# Recognition of a viral capsid protein by a nanobody

The target was a capsid protein, or possibly one domain of it, from the unclassified RNA viruses ShiM-2016.

Target sequence: MSISLKDTKAAAVAYAIYRVRDNRAEYIGPAHSDLSKDMVILTSQAPKVTATSYGNRRSNLNVVQTTQVTTPVSSDQVKRDMKLDASASIPNGATLAQFKELTARLASALADDALVESFFLTGKIEY

The binder was a 113-residue nanobody, numbered here sequentially along its chain rather than by an antibody convention.

Starting sequence: QVQLQESGGGLVQPGGSLRLSCAASGTIIDETLMGWYRQAPGKERELVASINPDGETSYAESVEGRFTISRDNVKNTLYLQMNSLKPEDTAMYYCRDMLGGSWGQGTQVTVSS

The predicted pose of the binder on its target:
């Protein structure tokens, strides 16, 4: 099984299944090497059902890529990992339509270049 | 040093079959994620099939049901069986150690009447 995502030019990027252990699956992308990560990691924990609650499913999608940046002591490039996580806690029994209200809002925020730059790259939190 | 040598490409008519081989050294193919990629003229390389250490396989939608990835761990050799070939499958096919990042030099597959 593979996951097909899009790059910034809307071209397909295939992530191939590498390893599944317990509730974690690791997928490898085309830019991956020993020294440079290109990965998607999925985790999911089943709802814990009790006498009073059907519980929530807790899931995470993690995108990891290695990039190169300078340091305060040199203009030479060093490799650092960038990570972006999407975490969800979803009540057991929620519908796709209910959950899509959340995914639509998150997707629009991540597609807003001005918000992404001001929040993620410079740390602005008051708008 | 990882070395990957592809073979088995060639010219074939639509509907035909080919089996590609990738002889590997410097890596143990059942301990890493191995894949076949292809690159058609004017296009980027695309993942065609992969096999992980547990033997789990994945395929691009365009080749599912027609192509089969496999390996011989004794010979340390990766295979791609390609059946029901179409002109759209024409490309240079590359073997890859997807964890280490190493590529083979490729073998040309041409499907034409």
């Amino acid at each position: 099984m593979s996951i097909s995502l899009k790059d910034t030019k809307a071209a397909a990027v295939a992530y191939a299944i590498y390893r599944v252990r317990d509730n974690r699956a690791e997928y490898i992308g085309p830019a991956h090497s020993d020294l440079s990560k290109d990965m998607v990691i999925l985790t999911s924990q089943a709802p814990k059902v009790t006498a009073t609650s059907y519980g929530n499913r807790r899931s995470n999608l993690n995108v990891v890529q290695t990039t190169q940046v300078t340091t305060p002591v040199s203009s030479d490039q060093v490799k650092r990992d960038m990570k972006l996580d999407a975490s969800a806690s979803i009540p057991n029994g929620a519908t796709l339509a209910q959950f899509k209200e959340l995914t639509a809002r998150l997707a629009s925020a991540l597609a807003d270049d001005a918000l992404v730059e001001s929040f993620f790259l410079t740390g602005k939190i008051e708008y | 040093q990882v070395q990957l040598q592809e073979s088995g490409g060639g010219l074939v008519q639509p509907g035909g079959s080919l089996r590609l081989s990738c002889a590997a050294s410097g890596t143990i193919i059942d301990e890493t994620l191995m894949g076949w990629y292809r690159q058609a003229p004017g296009k980027e390389r695309e993942l065609v099939a992969s096999i992980n250490p547990d033997g789990e396989t994945s395929y691009a939608e365009s080749v599912e049901g027609r192509f089969t990835i496999s390996r011989d761990n004794v010979k340390n050799t990766l295979y791609l069986q390609m059946n029901s070939l179409k002109p759209e499958d024409t490309a240079m096919y590359y073997c890859r150690d997807m964890l280490g990042g190493s590529w083979g030099q490729g073998t040309q597959v041409t499907v034409s009447s």

The site on the target combined strand residues, including Ala14, Ala16, Tyr18 and Ile28, with loop residues Met1, Pro30, His32 and Asp34. All structures were predicted, and every binding outcome was computed from them rather than measured. Each design was made from the best one so far, called the parent.

## 1. Leu99Phe + Gly100Ser

Incorporating Leu99Phe + Gly100Ser was predicted to reduce affinity. In the binder's CDR3, Leu99 had packed against target Tyr18 and Ile28 and made a backbone hydrogen bond with Asp34. Phenylalanine kept only the Tyr18 contact, while Ser100 preserved glycine's backbone bond to Asp34. The lost contacts suggested a poorly fitting ring, although neither replacement was tested alone.

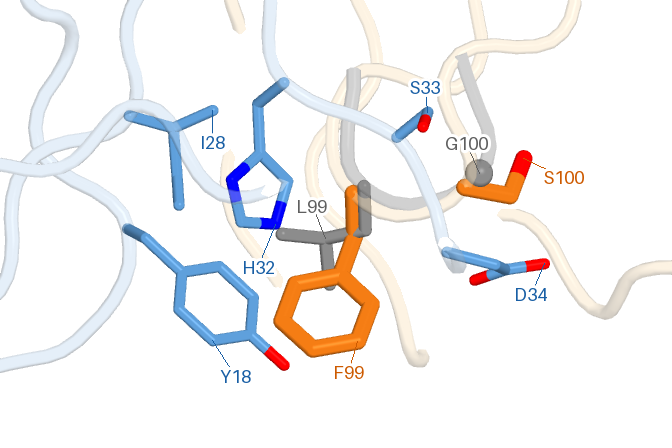
Leu99Phe + Gly100Ser near target Tyr18, Ile28 and Asp34, with old side chains gray, new ones orange and target residues blue. Only one of the repeated predictions is pictured each time, with dashes for its possible hydrogen bonds; a bond that most other predictions lack is treated as absent in the text.

## 2. Asp54Thr

The Asp54Thr variant had far weaker predicted binding than the parent. Asp54, in CDR2, had made no steady contact, yet with threonine no reliable complex emerged. The parent's contacts did not explain this, though attraction to the nearby target Arg21 may have mattered.

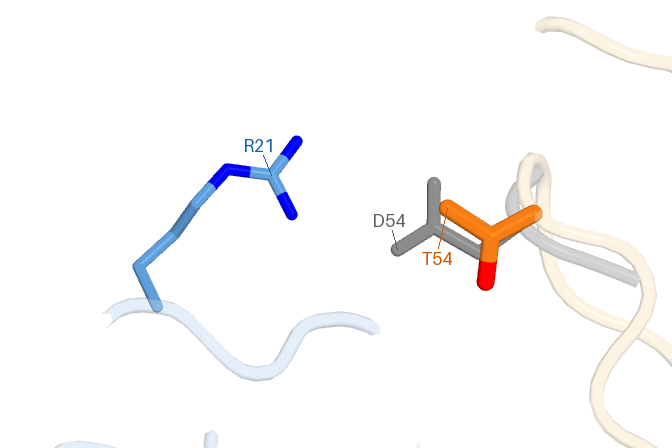
Asp54Thr laid onto the parent's pose, beside target Arg21.

## 3. Ser58Gly

With Ser58Gly, predicted affinity improved over the parent. The CDR2 serine had packed against target Met1, which glycine only grazed. Reduced contact did not account for a gain, but glycine's backbone freedom may have helped the neighboring binder Thr57 pair with Met1. Gly58 was carried forward.

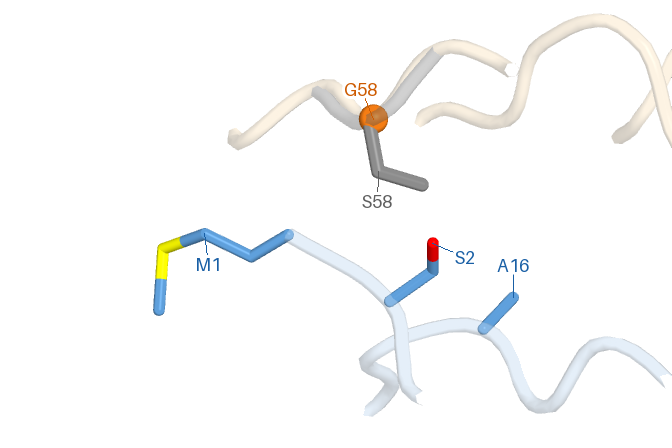
Ser58Gly with target Met1, Ser2 and Ala16.

## 4. Pro53Ile + Tyr59Asn

Against the target, the Pro53Ile + Tyr59Asn form performed far worse than the parent in prediction. In CDR2, Pro53 had rested on target Tyr18, and Tyr59 had brushed Ser2. The variant could not be placed with confidence. Losing proline's rigid ring was a plausible cause, but the two effects were not separable.

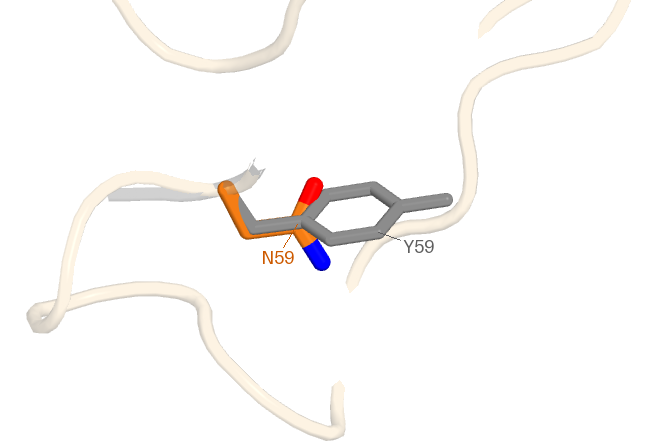
Tyr59Asn, with no target residue close enough to be drawn.

## 5. Asn52Asp + Arg96Glu

The Asn52Asp + Arg96Glu mutant was expected to bind much less avidly than the parent. Asn52 in CDR2 had hydrogen-bonded to the backbone of target Tyr18 and packed against that residue, while Arg96 in CDR3 had bonded to the backbone of Pro30 and His32. No dependable pose remained. Carboxylates cannot donate hydrogen bonds to backbone carbonyls, so either replacement could have been responsible.

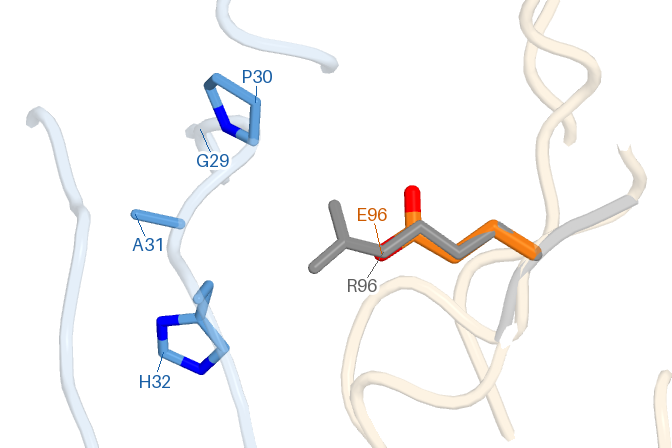
Arg96Glu laid onto the parent's pose, near target Pro30 and His32.

## 6. Leu33Pro

When modeled, Leu33Pro appeared to impair binding severely. Leu33, in CDR1, had packed against target Tyr18 and Ile28, and the variant found no convincing placement. Proline probably lacked the reach to cover this hydrophobic patch and may also have distorted the binder's backbone.

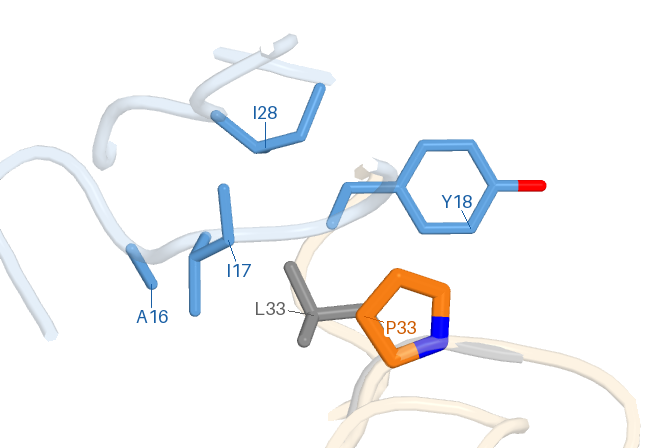
Leu33Pro laid onto the parent's pose, facing target Tyr18 and Ile28.

## 7. Gly100Met

Incorporating Gly100Met was predicted to boost affinity. Binder Gly100 had met target Asp34 through a backbone hydrogen bond, whereas methionine packed against it instead. The long, flexible side chain presumably covered surface that glycine left exposed. Met100 joined Gly58 in the parent.

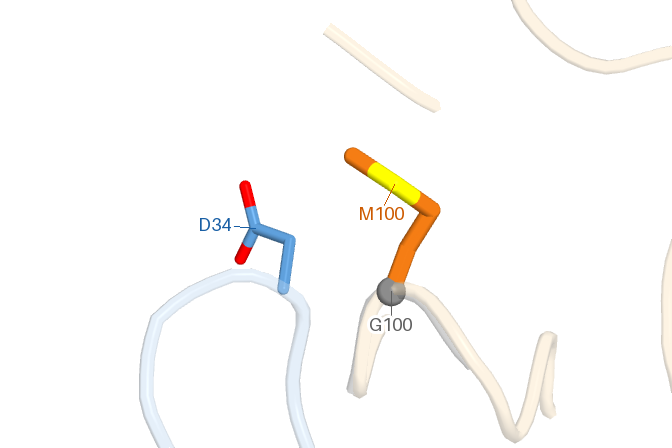
Gly100Met beside target Asp34.

## 8. Gly58Ser + Arg96Lys

For the Gly58Ser + Arg96Lys variant, computed binding was on par with the parent's. Serine restored packing on target Met1, and lysine kept the hydrogen bond to the Pro30 backbone but lost that to His32. Since glycine had earlier outperformed serine, lysine may have offset a cost. The parent stayed unchanged.

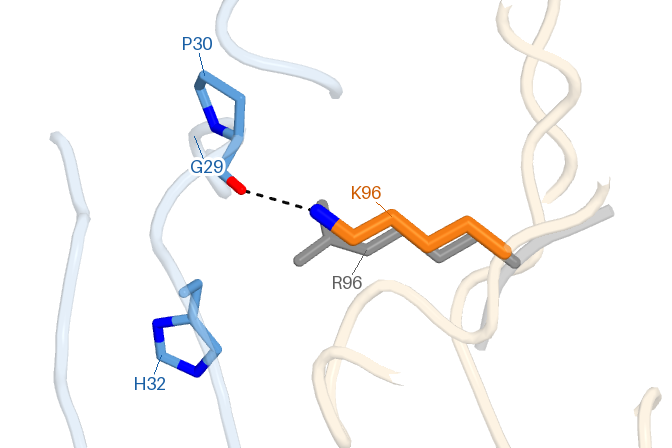
Arg96Lys near target Gly29, Pro30 and His32.

## 9. Leu99Phe + Gly101Asp

With Leu99Phe + Gly101Asp, predicted affinity fell far below the parent's. Binder Leu99 had covered target Tyr18 and Ile28, and Gly101 had lightly touched His32 and Ser33. The resulting pose was uncertain. A poorly fitting ring, a new negative charge near target Asp34, or both might have been at fault.

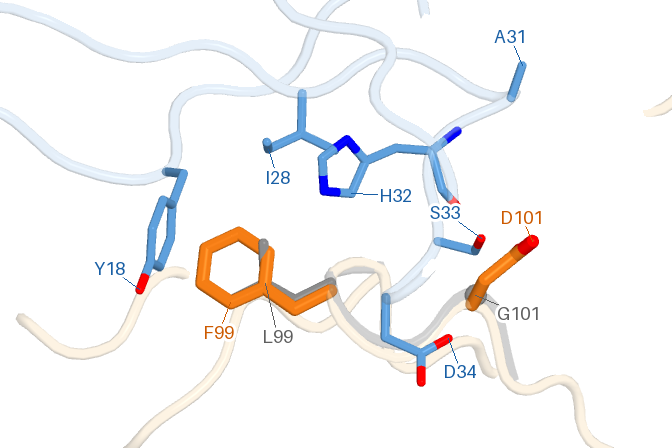
Leu99Phe + Gly101Asp laid onto the parent's pose, near target Tyr18, Ile28, His32 and Asp34.

## 10. Asn52Trp

In prediction, the Asn52Trp form fared far worse than the parent. The binder's small amide had both packed on target Tyr18 and bonded to its backbone. Tryptophan gave no trustworthy complex, probably because its bulky ring could not reproduce that close polar contact.

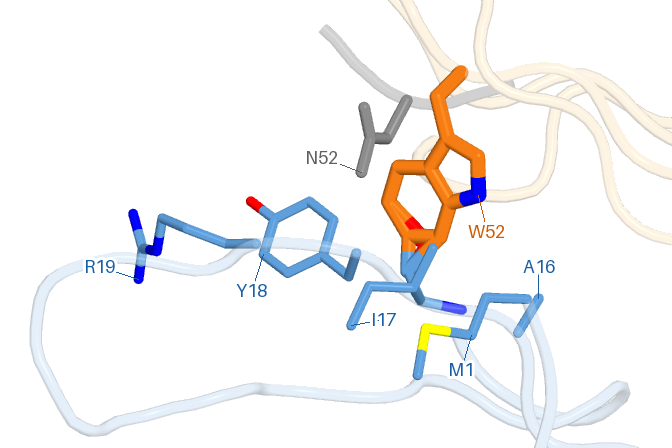
Asn52Trp with target Met1, Ile17, Tyr18 and Arg19.

## 11. Asn52Ile

The Asn52Ile mutant was expected to bind much less avidly than the parent. Isoleucine is closer to asparagine in size, but its side chain offered no hydrogen bond to the target Tyr18 backbone, and again no pose was secure. Bulk alone therefore seemed insufficient to explain this position's sensitivity.

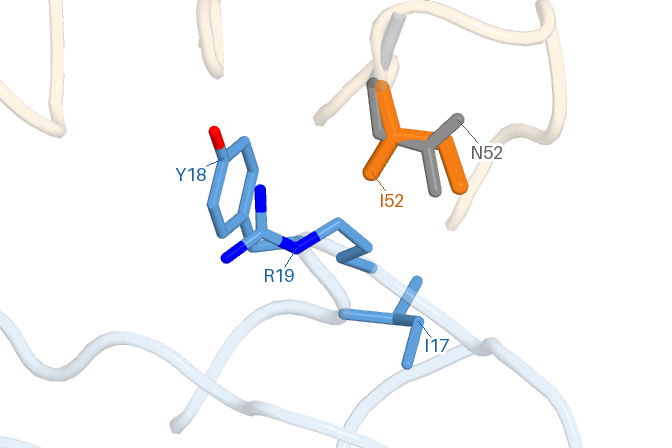
Asn52Ile laid onto the parent's pose, beside target Ile17, Tyr18 and Arg19.

## 12. Leu33Gln + Leu99Met

Modeling Leu33Gln + Leu99Met indicated greatly impaired binding. Both binder leucines had packed on target Tyr18 and Ile28, and without them the complex was poorly defined. Glutamine brought polarity to a hydrophobic patch and methionine removed a branched shape, but their shares of the loss were unknown.

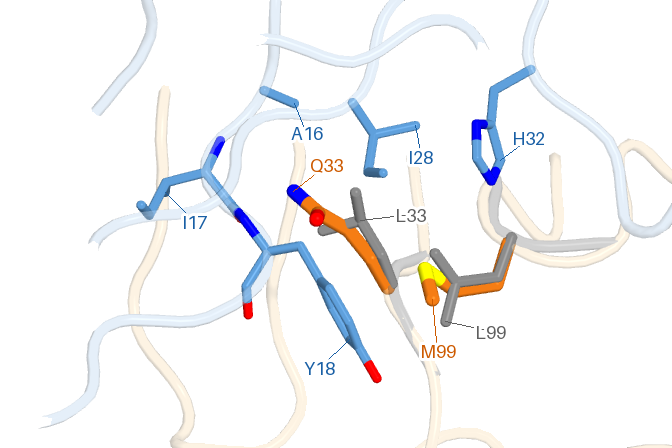
Leu33Gln + Leu99Met laid onto the parent's pose, around target Tyr18 and Ile28.

## 13. Leu33Ala

Incorporating Leu33Ala was predicted to reduce affinity sharply. Alanine scarcely reached target Tyr18 and Ile28. Elsewhere, binder Asp54 gained a salt bridge with Arg21, and binder Arg96 gained a bond to the Gly29 backbone and packing on Pro30. These additions apparently could not make up for leucine's hydrophobic packing.

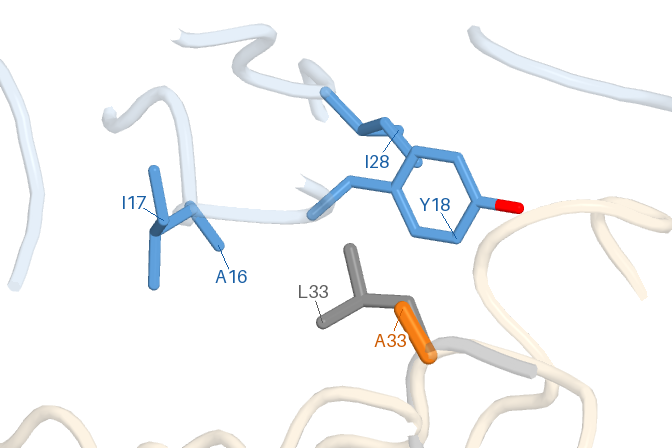
Leu33Ala opposite target Tyr18 and Ile28.

## 14. Pro53Leu + Leu99Gln

The Pro53Leu + Leu99Gln variant showed far weaker computed binding than the parent. Both original binder residues had packed against target Tyr18, and no credible pose survived their replacement. A looser CDR2 or a polar group on the hydrophobic patch could each have contributed.

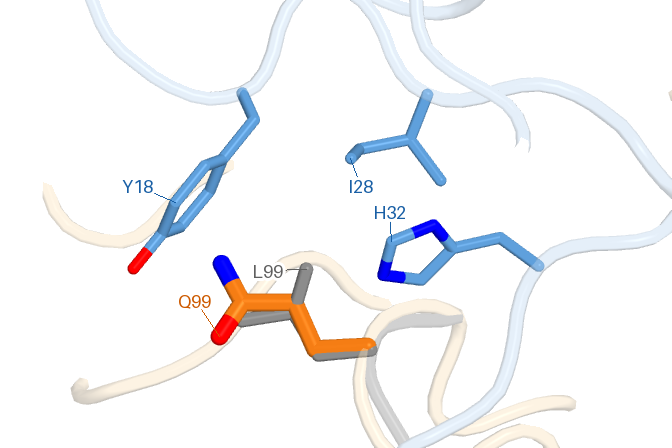
Leu99Gln laid onto the parent's pose, near target Tyr18, Ile28 and His32.

## 15. Leu33Phe

With Leu33Phe, predicted affinity was greatly diminished. The ring retained target Tyr18 and Ile28 and added Ala16 and Ile17, while binder Arg96 gained contacts with Gly29 and Pro30. However, the binder's framework Leu47 lost target Ala14, and its CDR3 Met98 lost Ala16. The larger side chain seemed to make its contacts at its neighbors' expense.

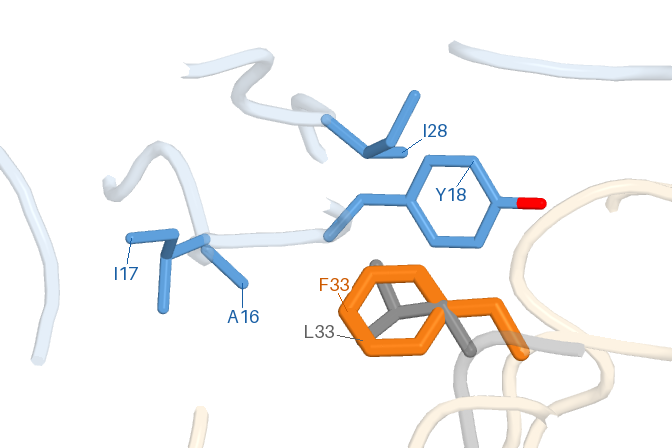
Leu33Phe with target Ala16, Ile17, Tyr18 and Ile28.

## 16. Glu56Gln + Arg96Lys

Against the target, the Glu56Gln + Arg96Lys form was predicted to perform better than the parent. In CDR2, Gln56 kept glutamate's glancing contacts with target Ile17 and Val20 and also brushed Met1. Lys96 bonded to the Pro30 backbone but no longer to His32. These contacts did not explain the gain, and neither replacement could take sole credit. Both were carried forward.

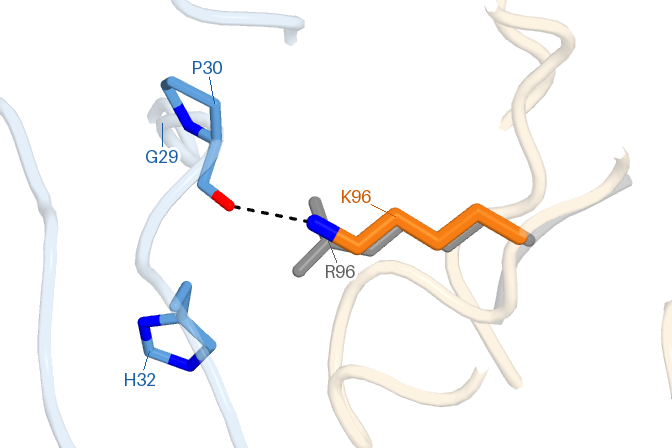
Arg96Lys beside target Gly29, Pro30 and His32.

## 17. Leu99Trp

The Leu99Trp mutant was expected to bind far less avidly than the parent. Tryptophan preserved leucine's contacts with target Tyr18, Ile28 and Asp34 and added packing on His32. The contacts thus gave no explanation, though so large a ring may have strained the fit.

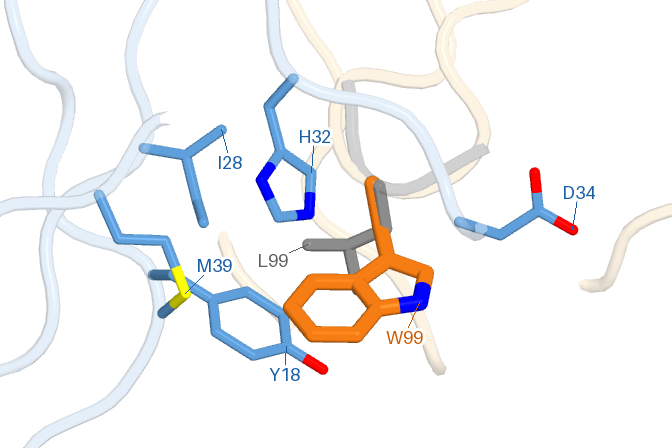
Leu99Trp among target Tyr18, Ile28, His32, Asp34 and Met39.

## 18. Asn52Ser + Leu99Gln

In the model, Asn52Ser + Leu99Gln appeared to weaken binding greatly. Binder Asn52 had by now bonded to the backbone of both target Ile17 and Tyr18, whereas the shorter serine only packed on Tyr18. Gln99 gained a hydrogen bond to Tyr18 but lost Ile28. The new bond apparently did not repay the combined losses.

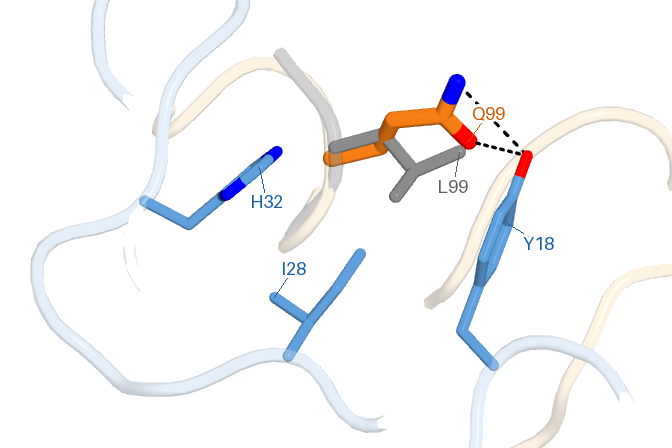
Leu99Gln near target Tyr18, Ile28 and His32.

## 19. Leu33Val + Gly101Asn

Incorporating Leu33Val + Gly101Asn was predicted to lower affinity steeply. Valine still packed on target Tyr18 and Ile28, and asparagine added a faint contact with Pro30 to those with His32 and Ser33. Yet binder Pro53, Leu99 and Met100 lost their packing on Tyr18, Ile28 and Asp34, respectively. Either replacement might have shifted the interface.

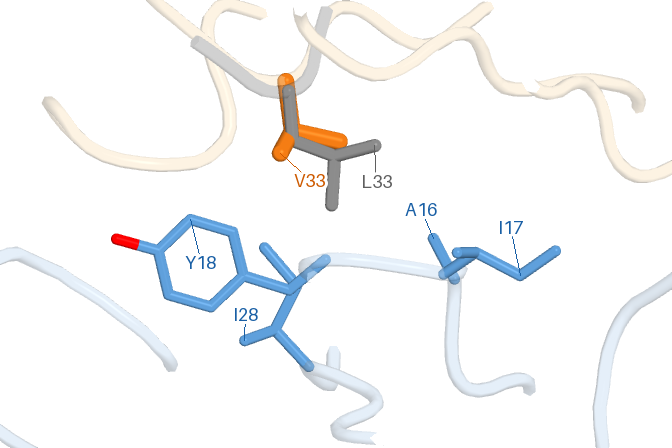
Leu33Val facing target Ala16, Tyr18 and Ile28.

## What the predictions favored

The best design was design 16, carrying Glu56Gln + Ser58Gly + Arg96Lys + Gly100Met. Its interface was modeled with confidence, and its predicted binding far surpassed that of the starting nanobody.

Final sequence: QVQLQESGGGLVQPGGSLRLSCAASGTIIDETLMGWYRQAPGKERELVASINPDGQTGYAESVEGRFTISRDNVKNTLYLQMNSLKPEDTAMYYCKDMLMGSWGQGTQVTVSS

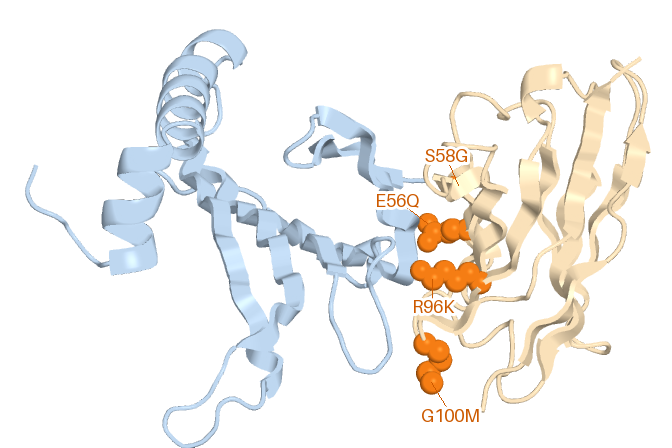
The final complex, with the target pale blue, the binder pale orange and side chains that differ from the start shown as orange spheres.

The predictions favored medium-sized, branched hydrophobic side chains over target Tyr18 and Ile28, supplied by binder Leu33 and Leu99, with Pro53 also resting on Tyr18. They favored a small amide at binder position 52, bonded to the backbone of target Ile17 and Tyr18, and aspartate at 54, which formed a salt bridge with Arg21 in the final model. Binder Leu47 and Met98 covered target Ala14 and Ala16, and Thr57 paired with the Met1 backbone, though none of the three was varied.

Gains came around this core, from glycine at binder position 58, methionine at 100 against target Asp34, and glutamine at 56 together with lysine at 96, a positively charged donor to the Pro30 backbone.

The models argued against enlarging or shortening Leu33, putting an aromatic ring at 99, or giving up Asn52 or Asp54. Polar replacements of either leucine, an acid at 96, and changes to Pro53 or Gly101 were also disfavored, though only tested in pairs. At this site, a close fit appeared to matter more than additional contacts.